User: How does a minibinder grip a surface crowded with acidic side chains that water already solvates well? The target is a putative pre-16S rRNA nuclease from Bacteria candidate phyla, and the binder has 73 residues.

Target: MSRILGIDYGDRHVGVAISDPNQTIASARETIVYQARVVLFEALEDIIAEEEIEEVVVGLPLSMLGEDTAQTERTRVFASQLEDEYGLTVHLEDERLTSLQAAGALRDDPSAHDLDVDAHAAQAILQGFLDRKMAHL

Starting binder: SREEIARKIAFLERKAAELENSKDPRDRRLYRQARFRLKLARFLQAEFDPANPARNERKIAWLRKFIRRAFGQ

In silico complex, binder last:
Amino acid sequence: MSRILGIDYGDRHVGVAISDPNQTIASARETIVYQARVVLFEALEDIIAEEEIEEVVVGLPLSMLGEDTAQTERTRVFASQLEDEYGLTVHLEDERLTSLQAAGALRDDPSAHDLDVDAHAAQAILQGFLDRKMAHL
Amino acid sequence: SREEIARKIAFLERKAAELENSKDPRDRRLYRQARFRLKLARFLQAEFDPANPARNERKIAWLRKFIRRAFGQ
């Protein structure tokens, strides 16, 4: 099976996680820091080629009431661009249903301030997706 | 093989040229997808390592599948 990429999309930082080839375990991979969208997409292209990616999971930041916010809309546009530009299979993972509290705990850990917090948020998003996929067999 | 990569590059160059000037939104998407696959094929051609045939075959198999998903070839 191909590896699945997990993405925590943000305006200046994008967290990236990756699955194992059996699509069971997510690992933090890196954070892409960018000021222009072309820089972001060039970095993603390199990761897609290196890891032989066919599927991507993007965290969808809905409000507590399940409503779109400005960030939700930007995330949907980003996901559409991945599908349109690259022909990848893109899944939107509802962040209200993931273990983002675990990612938040890493962000609050003083010993983890040098860790890639955005990459670990992407890991939590991807792990939640993989766990639900395995539950459906 | 290097020959399969060269054939894929030629195919993608033809598809990109066919789509380049179309204003149809579907063709604009396919053009971008052809250009991306062309970039990957050229990268794989440059990275082809005769000393590592397993890596080459894995990359070629992935590229073949990825092209087929977009263009049926």

Expert: In principle, by pairing charges, satisfying backbone groups and covering nonpolar surface. This site spans two target helices and adjoining loops and strand, faced by binder helices 2 and 3. Every structure and binding verdict here comes from computation, not experiment.

User: Substitutions are in the binder, and the best design so far is the baseline. K8 in helix 1 has no steady target contact, while F66 in helix 3 rests on target L88. Does K8I/F66L gain or lose affinity?

Expert: It gains substantially in predicted affinity and becomes the baseline. I8 makes no steady contact, L66 only grazes target I53, E54 and L88, and binder W62 adds a hydrogen bond to the target's I53 backbone. A smaller residue may let helix 3 settle, but neither substitution is isolated.

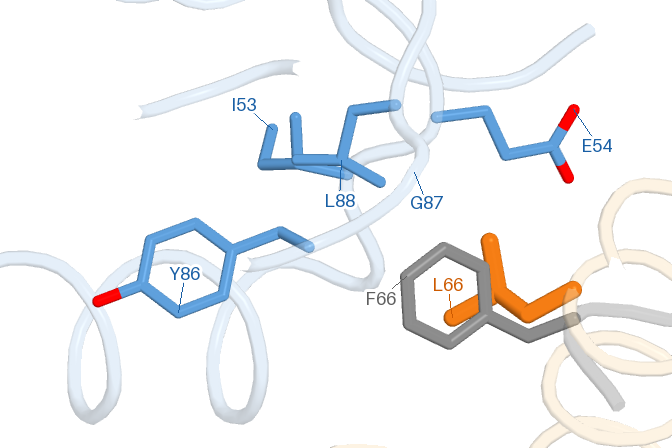
F66L near target I53, E54 and L88, with the old side chain gray, the new one orange and target residues blue. Only one of the repeated predictions is pictured each time, with dashes for its possible hydrogen bonds; the description keeps to bonds found in a majority of the models.

User: R32 in helix 2 and R58 in helix 3 form salt bridges with target E85 and E52, respectively. True or false: R32K/R58K favors binding.

Expert: False; it is predicted to disfavor binding. K58 keeps its bridge, whereas K32 touches E85 without one. That lost pairing may be the cost.

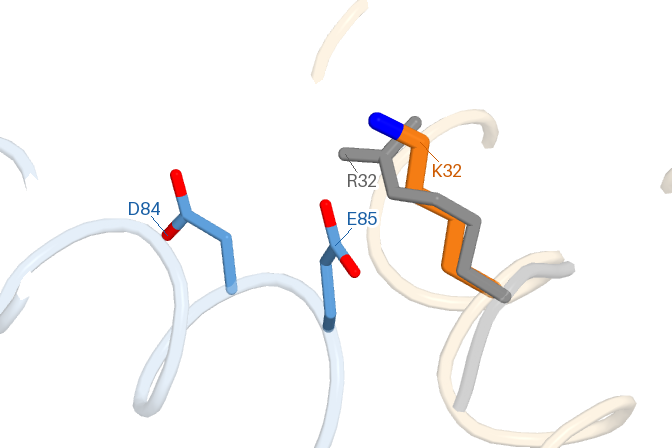
R32K beside target D84 and E85.

User: F36 in helix 2 lies against target E45, I48 and Y86. Tell me plainly whether F36N helps or harms.

Expert: It harms predicted binding severely, and no reliable complex emerges. Small, polar asparagine probably cannot cover the nonpolar surface that the ring does.

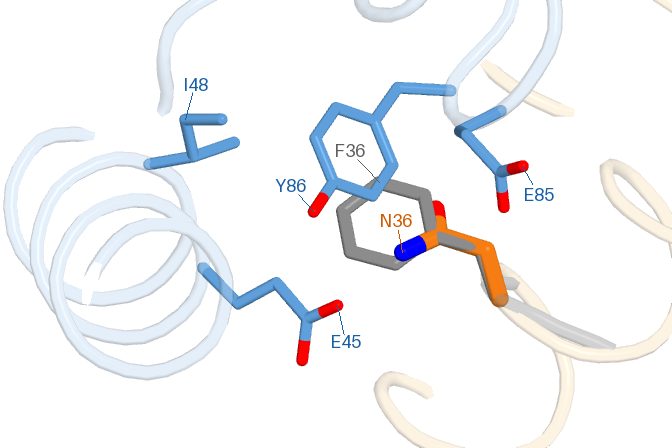
F36N overlaid on the baseline pose, near target E45, I48 and Y86.

User: Does F36I, replacing the same ring, gain or lose affinity?

Expert: It loses heavily in the prediction, again with an uncertain placement. Hydrophobicity alone seems insufficient, perhaps because branched isoleucine lacks the ring's reach and flat face.

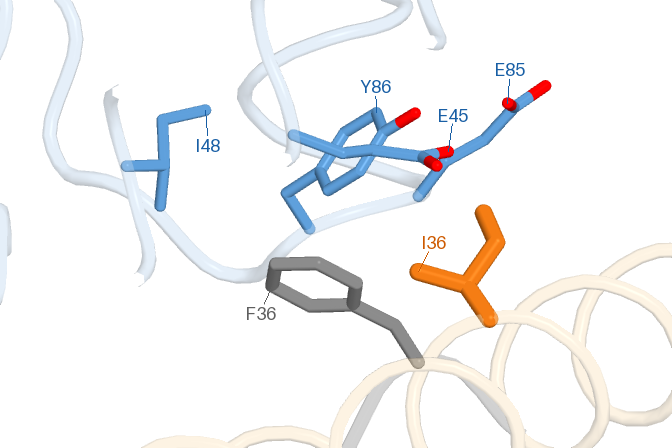
F36I near target E45, I48 and Y86.

User: Q33 in helix 2 hydrogen-bonds to the target's E83 and D84 backbone and touches Y86 and G87. In helix 3, W62 contacts target I48, A49 and E54 and bonds to the E52 and I53 backbone, while K65 pairs with E54. True or false: Q33Y/W62F/K65N favors binding.

Expert: False; predicted binding falls sharply, with no dependable docking. Phenylalanine lacks tryptophan's NH donor and asparagine lacks lysine's charge, but the blame cannot be apportioned.

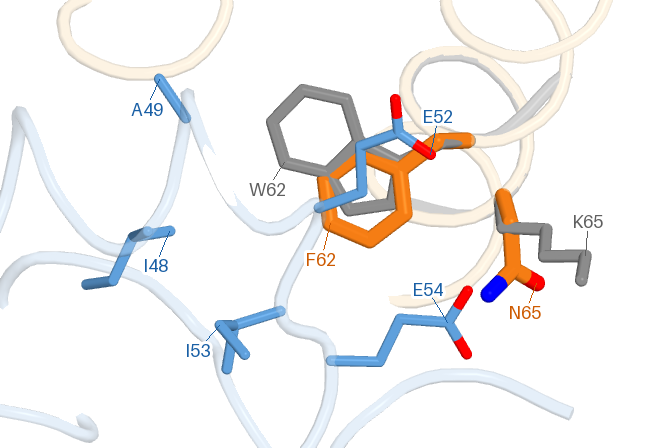
W62F and K65N overlaid on the baseline pose, near target A49, E52, I53 and E54.

User: K59 in helix 3 pairs with target E52 and bonds to the A49 backbone, while F36 covers target I48 and Y86. Does F36Q/K59S help or harm?

Expert: It harms greatly in the model, leaving the placement unresolved. Losing the ring could suffice, so this says little about serine.

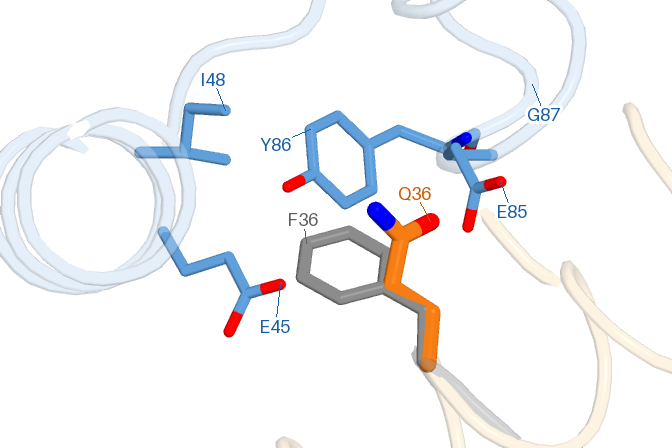
F36Q overlaid on the baseline pose, near target E45, I48 and Y86.

User: R32E/F36H/R58K alters that ring and the arginines paired with target E85 and E52. Does it gain or lose affinity?

Expert: It loses a great deal of predicted affinity and has no trustworthy pose. E32 would face like charges, and histidine is smaller and more polar than phenylalanine; either could matter.

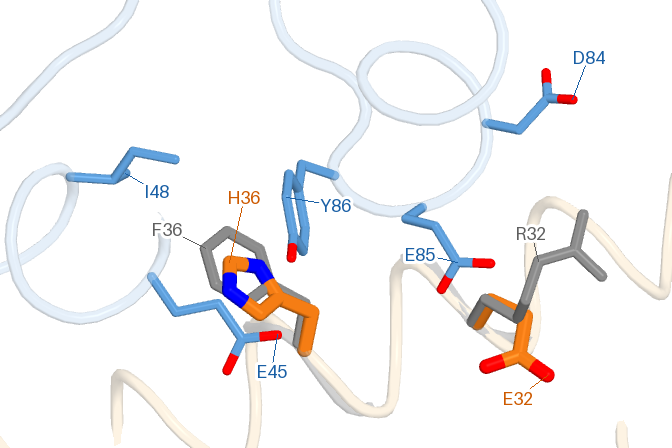
F36H and R32E overlaid on the baseline pose, near target I48, D84, E85 and Y86.

User: Q33 bonds to the target's E83 and D84 backbone, while K65 and R69 in helix 3 both pair with target E54. True or false: Q33W/K65N/R69S favors binding.

Expert: False; it is predicted to disfavor binding strongly, with no convincing complex. Stripping both positive charges from beside E54 is a plausible cause, though tryptophan's bulk may contribute.

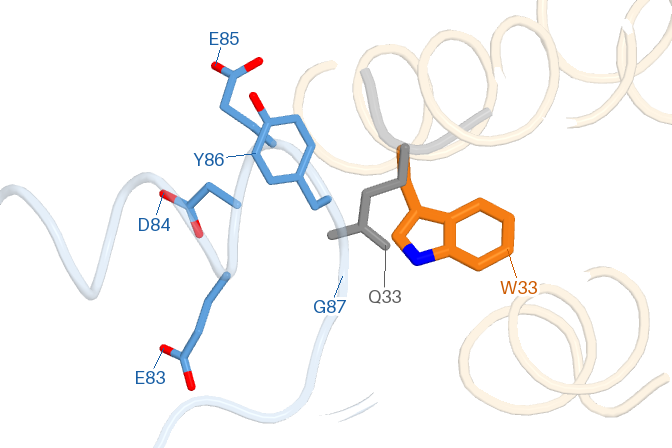
Q33W overlaid on the baseline pose, near target E83, D84, Y86 and G87.

User: F43 in helix 2 has no steady target contact. Does F43R help or harm?

Expert: It helps predicted binding and joins the baseline. R43 reaches target A49 and forms a salt bridge with D46, apparently putting an idle position to use against a free acid.

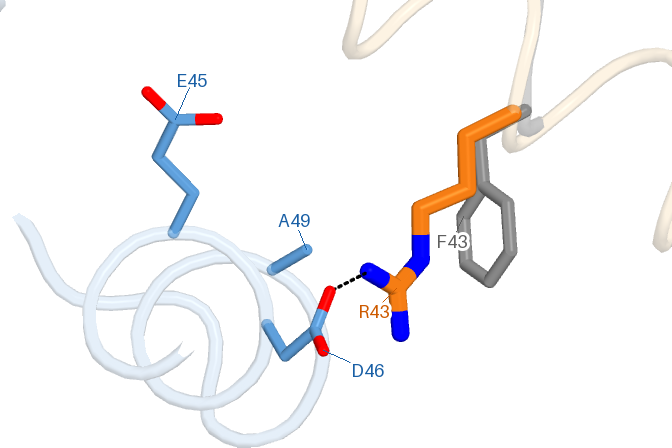
F43R near target D46 and A49.

User: Q33 still bonds to the target's E83 and D84 backbone, and K65 and R69 pair with target E54. Does Q33Y/K65R/R69K gain or lose affinity?

Expert: It gains predicted affinity and becomes the baseline. Y33 keeps the E83 bond and lies along target D84 through G87. R65 holds E54, while K69 shifts to target L88 and hydrogen-bonds to T89. Binder R37 adds a bond to the target's G87 backbone, and binder L66 settles against E54. Broader coverage may explain the joint gain, which suggests tyrosine was not the main trouble in Q33Y/W62F/K65N.

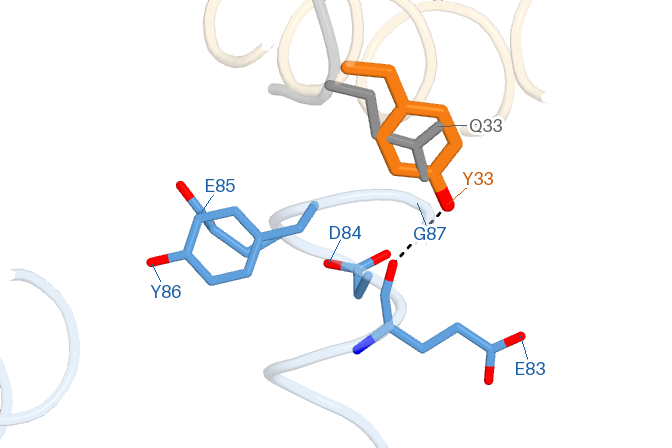
Q33Y along target E83 through G87.

User: R32 now pairs with target D84 and bonds to its backbone, while K59 engages target E52 and A49. True or false: R32E/K59N favors binding.

Expert: False; computed binding is far weaker and the pose unreliable. Reversing one positive charge and removing another probably suits this acidic surface poorly.

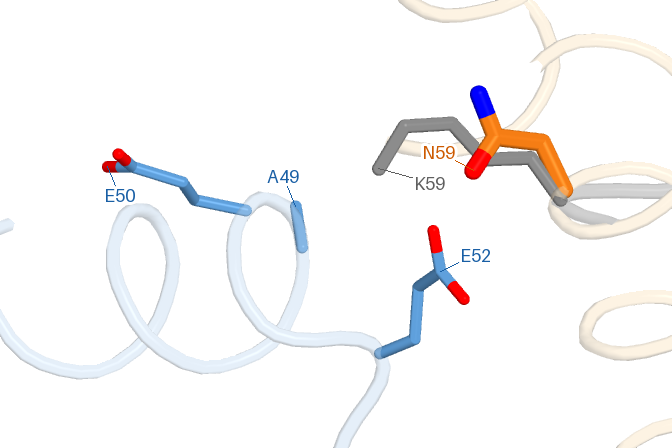
K59N overlaid on the baseline pose, near target A49, E50 and E52.

User: W62 spans target I48, A49, E52 and E54, with backbone bonds to E52 and I53. Does W62M help or harm?

Expert: It harms predicted binding badly, and no settled arrangement appears. Methionine offers neither the broad ring nor its hydrogen-bond donor, and both may count.

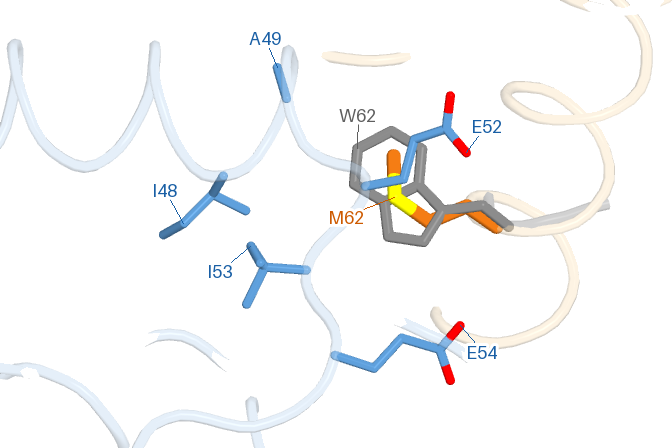
W62M overlaid on the baseline pose, near target A49, E52, I53 and E54.

User: R32 pairs with target D84, and R58 with target E52. Does R32K/R58E gain or lose affinity?

Expert: It loses markedly in the prediction, without a credible pose. R32K/R58K cost less, which points to repulsion between E58 and target E52, although the baseline has since changed.

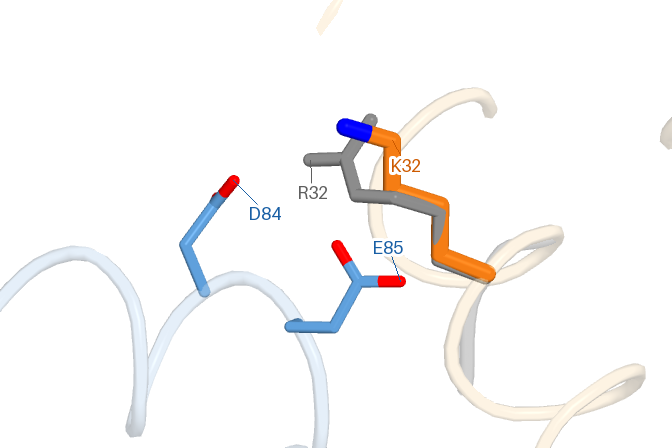
R32K overlaid on the baseline pose, near target D84 and E85.

User: L40 in helix 2 rests on target A49. True or false: L40K favors binding.

Expert: False; predicted binding is much weaker. K40 touches target E45 and A49 and even pairs with D46. However, binder R43 leaves A49, W62 loses its E52 backbone bond, and L66 leaves E54. The added charge seems not to repay the disturbed fit.

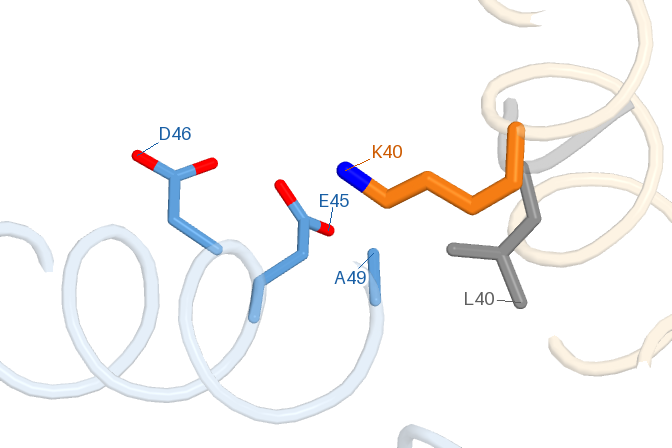
L40K near target E45, D46 and A49.

User: L66 sits against target E54. Does L66M help or harm?

Expert: Neither, really; predicted binding is about the same, so leucine stays. M66 touches target E54 and L88, but binder K69 no longer nestles against L88 and T89, possibly an even trade.

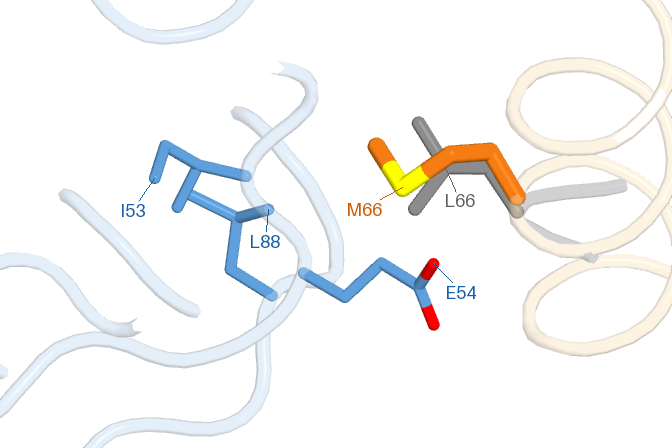
L66M near target I53, E54 and L88.

User: F36 contacts target E45 and Y86, L40 covers A49, and W62 grips the E52 loop. Does F36Y/L40D/W62M gain or lose affinity?

Expert: It loses steeply in the model, and its placement is doubtful. W62M does that alone, so neither tyrosine nor aspartate can be judged here.

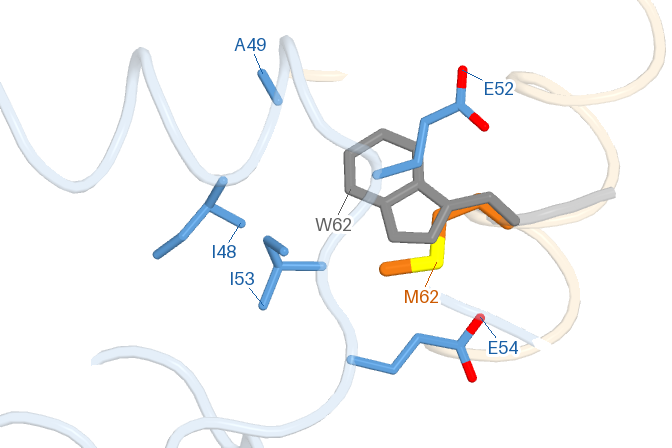
W62M overlaid on the baseline pose, near target I48, A49, E52 and E54.

User: R65 pairs with target E54, and K69 touches target L88 and bonds to T89. True or false: R65Y/K69M favors binding.

Expert: False; it is expected to disfavor binding. Y65 touches E54 without a salt bridge, and M69 has no lasting contact. Losing those polar links is the likely cost.

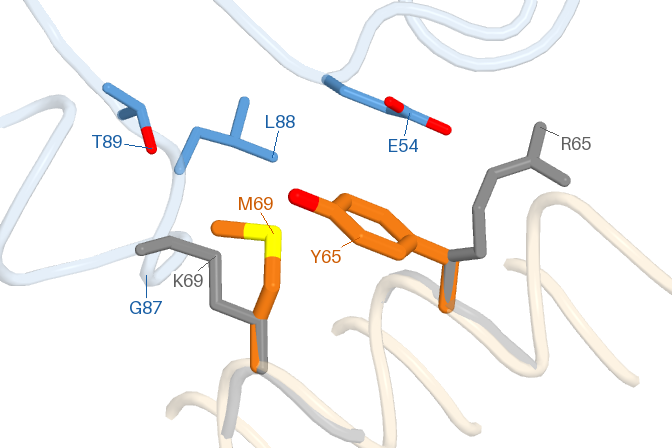
R65Y and K69M near target E54, L88 and T89.

User: F36 meets target E45 and Y86, and R58 pairs with target E52. Does F36W/R58I help or harm?

Expert: It harms predicted binding, though a pose survives. W36 contacts target I48, Y86 and L88, I58 only brushes E52, and binder R37 loses its bond to the target's G87 backbone. A large ring seems able to fit, but its effect cannot be separated from the lost salt bridge.

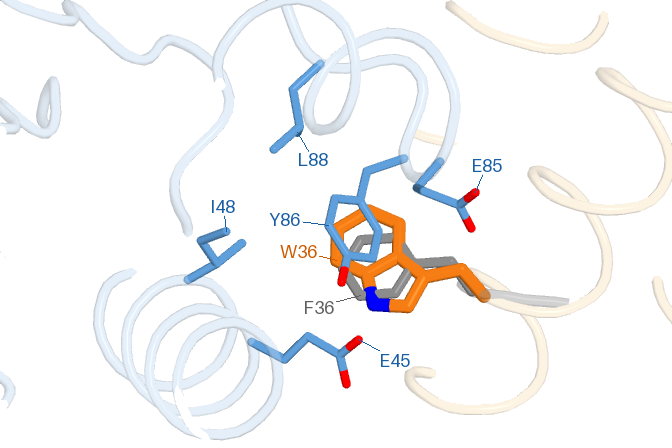
F36W near target I48, Y86 and L88.

User: Which design comes out best overall?

Expert: The one carrying K8I/Q33Y/F43R/K65R/F66L/R69K, whose interface is confidently modelled and whose predicted binding far exceeds the start's.

Final binder: SREEIARIIAFLERKAAELENSKDPRDRRLYRYARFRLKLARRLQAEFDPANPARNERKIAWLRRLIRKAFGQ

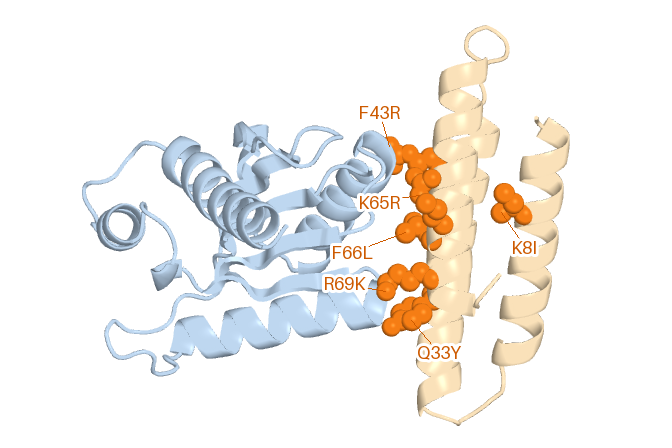
The whole final complex, with the target pale blue, the binder pale orange and side chains that differ from the start as orange spheres.

User: What does this target want from a binder?

Expert: The predictions favor two aromatic anchors, F36 against target E45 and Y86, and W62 against target I48, A49 and the E52 loop. Position 40 suits leucine over target A49, and position 66 accepts leucine or methionine. Y33 fits along target E83 through G87, though its benefit appears only alongside other substitutions.

Around these, the predictions favor positive side chains: R32 at target D84, R43 at D46, R58 and K59 at E52, R65 at E54, and K69 hydrogen-bonding to T89. They argue against shrinking either anchor, placing acids opposite the target's acids, or giving up those salt bridges. Positive charge is not favored everywhere, however: lysine at position 40 adds a salt bridge yet greatly weakens predicted binding.